The binder, a nanobody, covers a mostly helical surface of the cell division protein ZapA from Hyphomicrobiales, where hydrophobic and aromatic side chains lie among charged ones. All structures and outcomes here come from computation, not from experiment.

Target sequence: MPEITVTIAGKPYRMACGEGEEQHLMALAADFDRRITALKQHFGEVGDNRLLIMAALTVADDLAEARRQTADAHKQIEQLQAAEQQVTQRTSEAEADLAERIESAAAVVERMVDMLTQPARAD

Starting nanobody: QVQLAESGGGLVQPGGSLRLSCSASGGSGRIHAIGWYRQAPGKQRELVASISLLFEDITNYADSVKGRFTISRDNVEKRVYLEMNNLKPEDTAVYYCNALVAIGEYWGQGTQVTVSS

In silico complex, binder last:
């Protein structure tokens, strides 16, 4: 079982991880440490526990926003798909309507041609 | 990409006041903090004041500006202000707005503040 050491707020932590998960867990730890470092740079010494909680809450805040944006994107996709289907339906209906008008006009022309070329009937 | 725009710099006499403004536009995601930094010629950029946009009661000030500068935010206009009072010649610098986001920070182009008689 592989073990990695990550540094968070200047302190090392040993973690057992699954094979192949080493780089991912190290990247997550580095990202979290970067958040703590930036918060400390902006707000100074507010206590190690408070910095950890603040960093965790920035992660939670980002997650909540990402979930909202994903939900909005899905809603937009549904609306665009419905609009596309409506345009397609209108186009099909317009084409069918035009075809019917062309058939009707052709029938009128055929009747006129029949009347003009109809053989005289002895009956 | 977050874009930051600073305004409010200028020339002022010692003892005078200026109000800097920072607005953020663009980008997807949350801005967690806005800070003001300054850099005088030949010196390193230093933090002046910072305010959390997530935690309502958290601000930080450099010792050299405590009691003279006040950082605040306006959620309606979505701006962060730095009120600078009792200005001194040593406050002369380019002032930069900094926005802290999830994966890093963004910087404005800076605004010049000059305090001289």
């Amino acid at each position: 079982m592989p073990e990695i050491t990550v540094t968070i707020a200047g302190k090392p932590y040993r973690m057992a991880c699954g094979e192949g998960e080493e780089q991912h867990l190290m990247a997550l730890a580095a990202d979290f440490d970067r958040r703590i470092t930036a918060l400390k740079q902006h707000f100074g010494e507010v206590g190690d526990n408070r910095l950890l909680i603040m960093a965790a809450l920035t992660v939670a805040d980002d997650l909540a926003e990402a979930r909202r944006q994903t939900a909005d994107a899905h809603k937009q996709i549904e609306q665009l798909q419905a609009a596309e289907q409506q345009v397609t339906q209108r186009t099909s209906e317009a084409e069918a309507d035009l075809a019917e008008r062309i058939e009707s006009a052709a029938a009128v022309v055929e009747r006129m041609v029949d009347m003009l070329t109809q053989p005289a009937r002895a009956d | 990409q977050v874009q930051l725009a600073e305004s409010g710099g200028g020339l002022v006499q010692p003892g005078g006041s200026l109000r800097l403004s920072c607005s953020a536009s663009g980008g997807s995601g949350r801005i967690h903090a806005i800070g003001w930094y300054r850099q005088a010629p030949g010196k390193q950029r230093e933090l002046v004041a910072s305010i959390s946009l997530l935690f309502e009661d958290i601000t930080n000030y450099a010792d050299s500006v405590k009691g003279r500068f006040t950082i605040s935010r306006d959620n309606v206009e979505k701006r962060v202000y730095l009120e600078m009072n009792n200005l001194k010649p040593e406050d002369t610098a380019v002032y930069y707005c900094n926005a802290l986001v999830a994966i890093g920070e963004y910087w404005g182009q800076g605004t010049q503040v000059t305090v001289s008689s």

Numbering runs sequentially along each chain and follows no antibody scheme. Each step makes replacements in the template, the best design so far, and is compared with it.

## Step 1: Positions 30 and 51

Should the variant with arginine 30 to tyrosine and isoleucine 51 to phenylalanine be considered a downgrade? Yes, a large predicted downgrade.

In the template, CDR1's Arg30 forms a salt bridge with the target's Asp61 and rests against its Glu65, while CDR2's Ile51 only grazes the target's Phe43. The variant cannot be placed reliably, so its contacts are unknown. Losing a positive charge beside two acids is a plausible cause, though Phe51 may contribute.

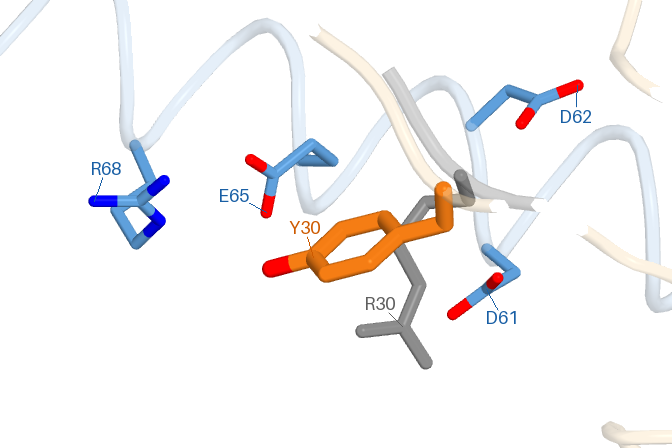
Arginine 30 to tyrosine, overlaid on the earlier pose near the target's Asp61 and Glu65, with the old side chain gray, the new orange and target residues blue. In every panel, a dashed line is a polar contact in that particular model; the discussion ignores those that don't recur across predictions.

## Step 2: Positions 101 and 103

Do valine 101 to glutamine and isoleucine 103 to threonine disrupt association with the target? No, association is predicted to improve, and this variant becomes the template.

Both sit in CDR3. Position 101 makes no lasting contact before or after, while Thr103 brushes the target's Asp31, which isoleucine did not. Polar side chains may suit this charged edge, but such sparse contacts explain little.

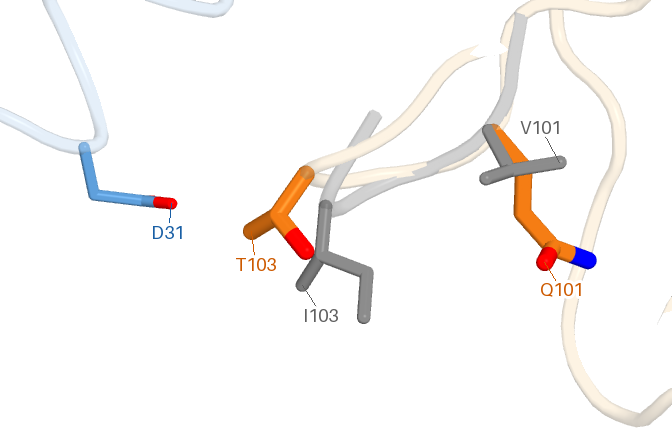
Isoleucine 103 to threonine and valine 101 to glutamine, with the target's Asp31.

## Step 3: Positions 50 and 102

Would serine 50 to alanine and alanine 102 to glycine tighten or loosen the grip? Tighten it, the prediction says, and both are carried forward.

CDR2's Ser50 hydrogen-bonds to the backbone of the target's His42; alanine gives up that bond but lies against both His42 and Phe43. CDR3's position 102 still only skims the target's Arg35 and Asp62. Elsewhere, the binder's Ser28 and Tyr37 gain hydrogen bonds to the target's Gln69 and His42, respectively. Glycine may let the loop settle differently, but neither replacement can be credited alone.

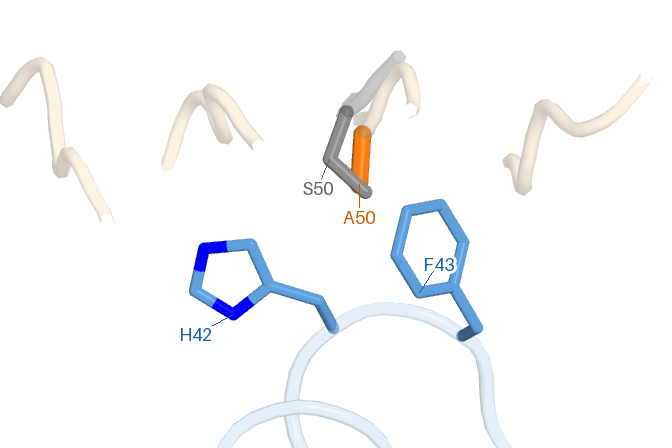
Serine 50 to alanine, with the target's His42 and Phe43.

## Step 4: Positions 35 and 102

Weaker or stronger: the binder with glycine 35 to serine and glycine 102 to alanine? Much weaker, as modelled.

CDR1's Gly35 hardly meets the target's His42, and serine adds a hydrogen bond to it. However, the binder's Tyr37 and Asn98 lose theirs to that histidine, and Ser28 loses its bond to the target's Gln69. Ala102 remains as marginal as glycine. A side chain at 35 may crowd an existing network, although undoing Gly102 could also matter.

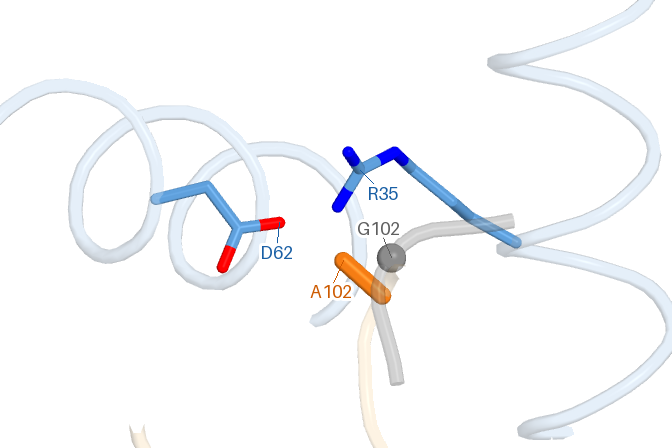
Glycine 102 to alanine, with the target's Arg35 and Asp62.

## Step 5: Positions 33 and 58

What would you expect alanine 33 to valine and isoleucine 58 to valine to do to binding? Probably strengthen it, by the calculation, and the template takes both.

In CDR1, Ala33 touches the target's Phe43, whereas valine reaches His42 as well. In CDR2, the shorter Val58 keeps Phe43 but lets go of the target's Met54. The binder's His32 also gains packing against the target's Asp61. Fuller hydrophobic contact with the two rings may outweigh the losses, which include Tyr37's hydrogen bond to His42.

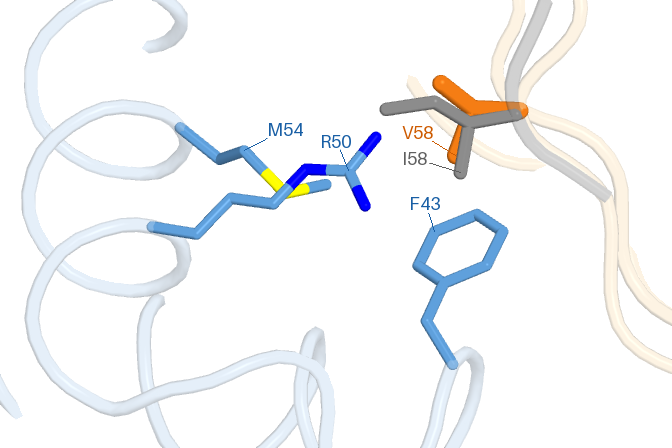
Isoleucine 58 to valine, with the target's Phe43, Arg50 and Met54.

## Step 6: Positions 30 and 33

Is the variant with arginine 30 to lysine and valine 33 to isoleucine a downgrade? No, essentially a lateral move in the prediction, so the template stands.

Lys30 preserves the salt bridge to the target's Asp61 and the contact with Glu65, suggesting that either positive side chain serves. Ile33 adds the target's Leu39 to His42 and Phe43, without a net benefit for the pair.

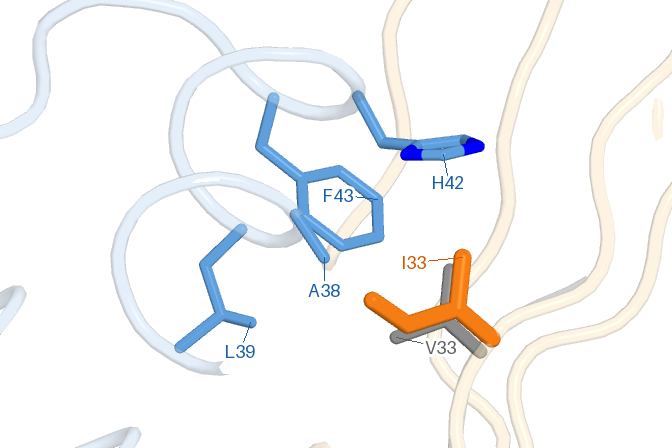
Valine 33 to isoleucine, with the target's Ala38, Leu39, His42 and Phe43.

## Step 7: Positions 55 and 105

Do phenylalanine 55 to isoleucine and glutamate 105 to serine disrupt association? No, computed association is about the same, and neither is kept.

CDR2's Ile55 covers the target's Met54 and Leu57 as phenylalanine does, so this greasy patch seems not to require a ring. In CDR3, Ser105 gives up only faint contacts with the target's Gln41 and His42.

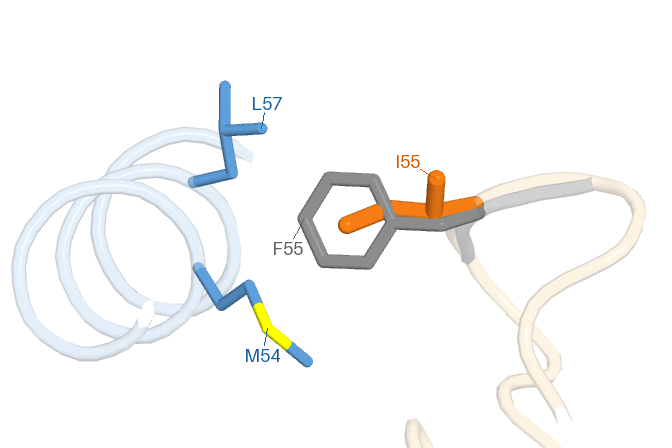
Phenylalanine 55 to isoleucine, with the target's Met54 and Leu57.

## Step 8: Positions 30 and 33

Would arginine 30 to tyrosine and valine 33 to isoleucine tighten or loosen the grip? Loosen it greatly, in the model, and the template stays.

No dependable pose emerges to compare. Since Ile33 is tolerated alongside Lys30 in step 6, the evidence points to Tyr30, which is bulky, uncharged and unable to form the salt bridge with the target's Asp61.

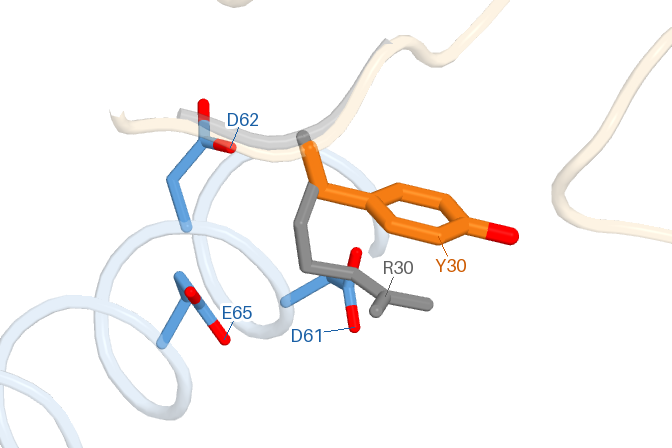
Arginine 30 to tyrosine, overlaid on the earlier pose near the target's Asp61, Asp62 and Glu65.

## Step 9: Positions 100 and 103

Weaker or stronger: the binder with leucine 100 to tryptophan and threonine 103 to tyrosine? Weaker, by prediction, so both are dropped.

CDR3's Leu100 nestles against the target's Ala38 and His42. Tryptophan keeps Ala38 and reaches Arg35 and Leu39, but leaves His42. Tyr103 trades threonine's contact with the target's Asp31, firm in this template, for glancing ones with Arg35 and Asp62. The large rings may fit this surface less snugly.

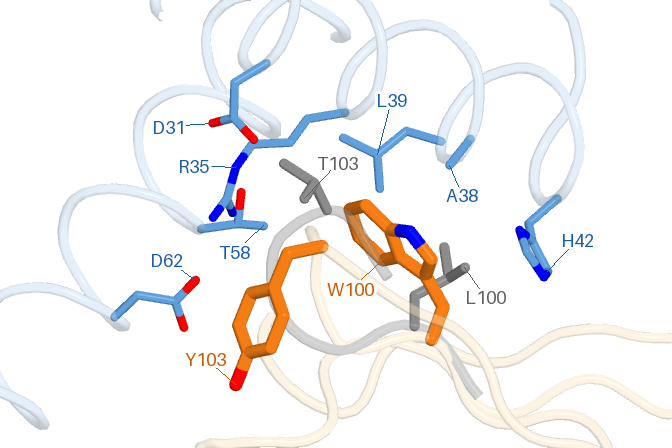
Leucine 100 to tryptophan and threonine 103 to tyrosine, with target residues including Asp31, Arg35, Ala38 and His42.

## Step 10: Positions 35 and 100

What should glycine 35 to lysine and leucine 100 to isoleucine do to binding? Probably weaken it, and by a wide computed margin.

Lys35 hydrogen-bonds to the target's His42, but Ile100 loses the target's Ala38 and scarcely reaches His42. The binder's Tyr37 also loses its bond to the target's Gln41. As in step 4, a new bond from position 35 accompanies losses elsewhere, suggesting crowding, though isoleucine's different branching may share the blame.

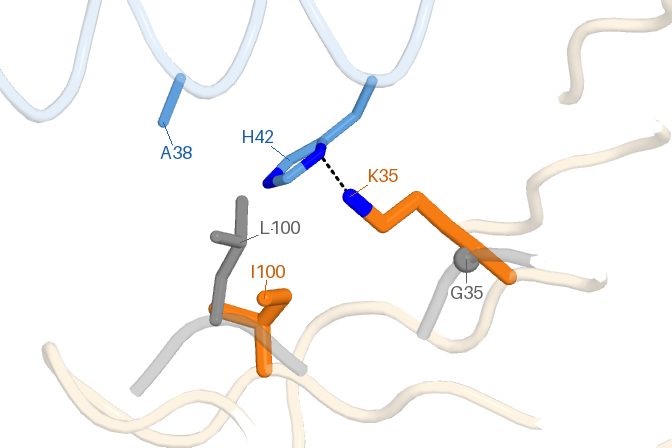
Leucine 100 to isoleucine and glycine 35 to lysine, with the target's Ala38 and His42.

## Step 11: Positions 50 and 57

Do alanine 50 to serine and aspartate 57 to glycine amount to a downgrade? No, the predicted move is sideways, and the template is unchanged.

Ser50 adds hydrogen bonds to the target's His42 while still touching it and Phe43. CDR2's position 57 has no stable contact either way. Both small residues appear acceptable at 50, which cautions against attributing the gain in step 3 to alanine.

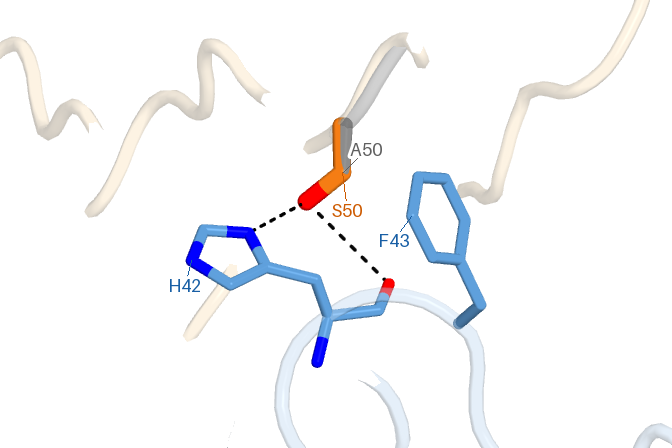
Alanine 50 to serine, with the target's His42 and Phe43.

## Step 12: Positions 102 and 103

Do glycine 102 to aspartate and threonine 103 to serine disrupt association? No, modelled association is essentially unaffected, and neither is adopted.

Unlike glycine, Asp102 forms a salt bridge with the target's Arg35, but it also brings negative charge near the target's Asp31 and Asp62. Attraction and repulsion may cancel. Ser103 exchanges packing against Asp31 for a hydrogen bond.

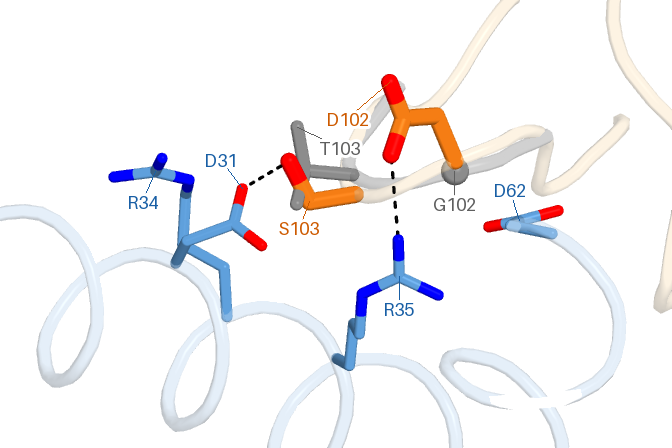
Threonine 103 to serine and glycine 102 to aspartate, with the target's Asp31, Arg34, Arg35 and Asp62.

## Step 13: Positions 55 and 58

Would phenylalanine 55 to isoleucine and valine 58 to leucine tighten or loosen the grip? Likely neither, by the calculation, so the template holds.

Ile55 keeps the target's Met54 but this time loses Leu57, while Leu58 adds Met54 to its contact with the target's Phe43. The patch seems to accept several hydrophobic arrangements.

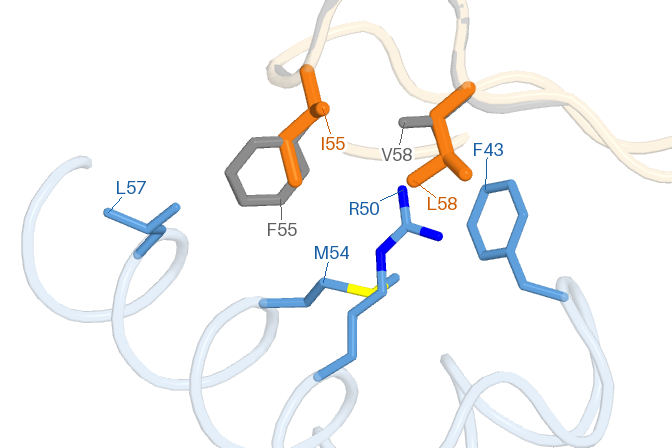
Valine 58 to leucine and phenylalanine 55 to isoleucine, with the target's Phe43, Met54 and Leu57.

## Step 14: Positions 100 and 102

Weaker or stronger: the binder with leucine 100 to phenylalanine and glycine 102 to arginine? Weaker, as computed, and neither is retained.

Phe100 meets the target's Ala38 and His42 as leucine does, and Arg102, like glycine, only grazes the target's Arg35 and Asp62. The binder's Tyr37 stops packing against His42, perhaps nudged by the new ring, but the contacts do not clearly explain the decline.

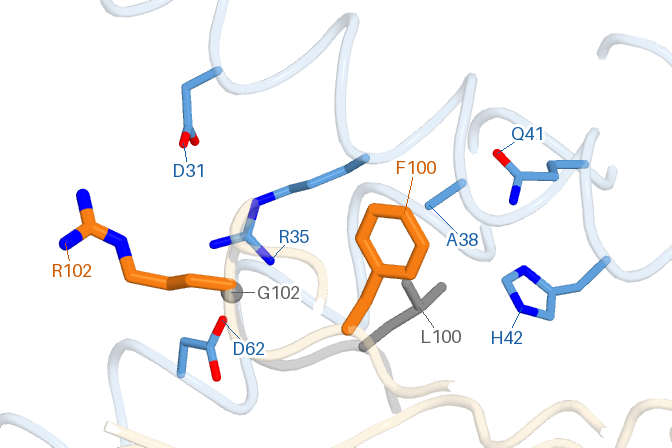
Leucine 100 to phenylalanine and glycine 102 to arginine, with target residues including Arg35, Ala38, His42 and Asp62.

## Step 15: Positions 51 and 54

What would you expect from isoleucine 51 to tyrosine and leucine 54 to glutamate? Much weaker predicted binding, which leaves the template in place.

CDR2's Leu54 spans the target's Leu57, Thr58 and Asp61; glutamate keeps only Leu57. The binder's Arg30 also loses its salt bridge to Asp61, so repulsion between the two acids may shift the pose. Tyr51, like isoleucine, hardly reaches the target's Phe43, though its bulk could disturb the nanobody itself.

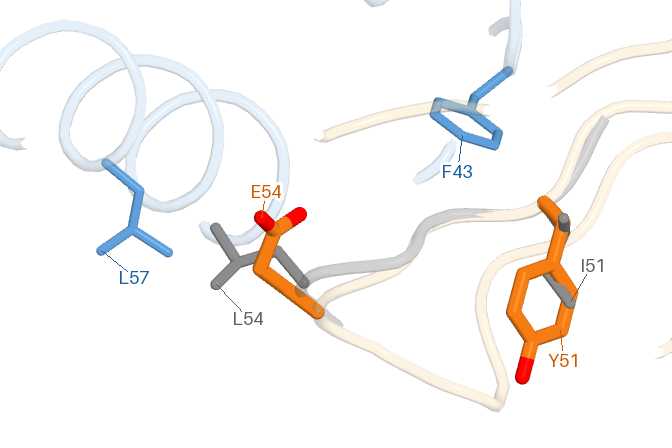
Leucine 54 to glutamate and isoleucine 51 to tyrosine, with the old binder overlaid on the new pose near the target's Phe43 and Leu57.

## Step 16: Positions 33 and 52

Is the variant with valine 33 to arginine and serine 52 to tryptophan a downgrade? Yes, a steep one in the prediction.

Arg33 still meets the target's His42 and Phe43, but puts a charge where valine is nonpolar. In CDR2, Ser52 touches Phe43, and tryptophan extends to the target's Leu39, Met54 and Thr58. Meanwhile, the binder's Arg30, Tyr37 and Leu54 each lose a contact, suggesting that the added bulk pushes neighbors away.

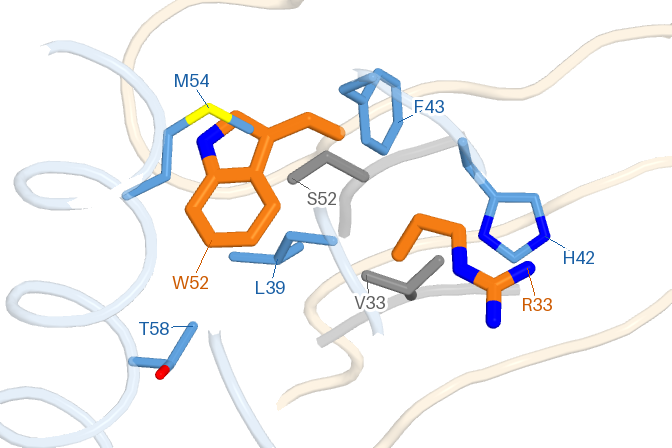
Valine 33 to arginine and serine 52 to tryptophan, with the target's Leu39, His42, Phe43, Met54 and Thr58.

## What the target wants

The best design is the template from step 5, carrying Val33, Ala50, Val58, Gln101, Gly102 and Thr103. Its interface is modelled with confidence, and its predicted binding is far better than the starting nanobody's.

Best design: QVQLAESGGGLVQPGGSLRLSCSASGGSGRIHVIGWYRQAPGKQRELVAAISLLFEDVTNYADSVKGRFTISRDNVEKRVYLEMNNLKPEDTAVYYCNALQGTGEYWGQGTQVTVSS

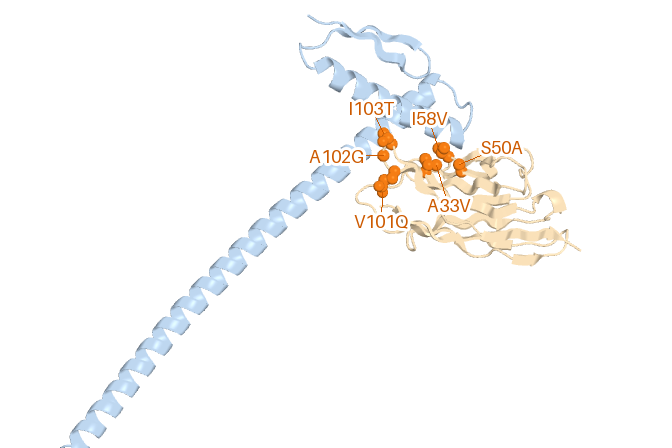
The whole final complex, with the target pale blue, the binder pale orange and side chains that differ from the start as orange spheres.

The predictions favor a close fit around the target's His42 and Phe43. On the binder, that means valine or isoleucine at 33, alanine or serine at 50, and Gly35, Leu47, Ser52 and Leu100 left in place. Tyr37, Asn60 and Asn98 supply hydrogen bonds to the target's Gln41 and His42.

Toward the target's Met54, Leu57 and Thr58, the favored binder offers Leu54 and hydrophobic residues at 55 and 58. Facing the target's acidic Asp61 and Glu65, it has arginine or lysine at 30, supported by His32. A small polar residue at 103 suits the target's Asp31.

The predictions argue most clearly against tyrosine at 30. With less certainty, because the replacements come in pairs, they also discourage side chains at 35, an acid at 54, arginine at 33, and aromatic bulk at 51, 52, 100 or 103. An added hydrogen bond or a wider contact does not by itself improve predicted binding, especially when established contacts are lost.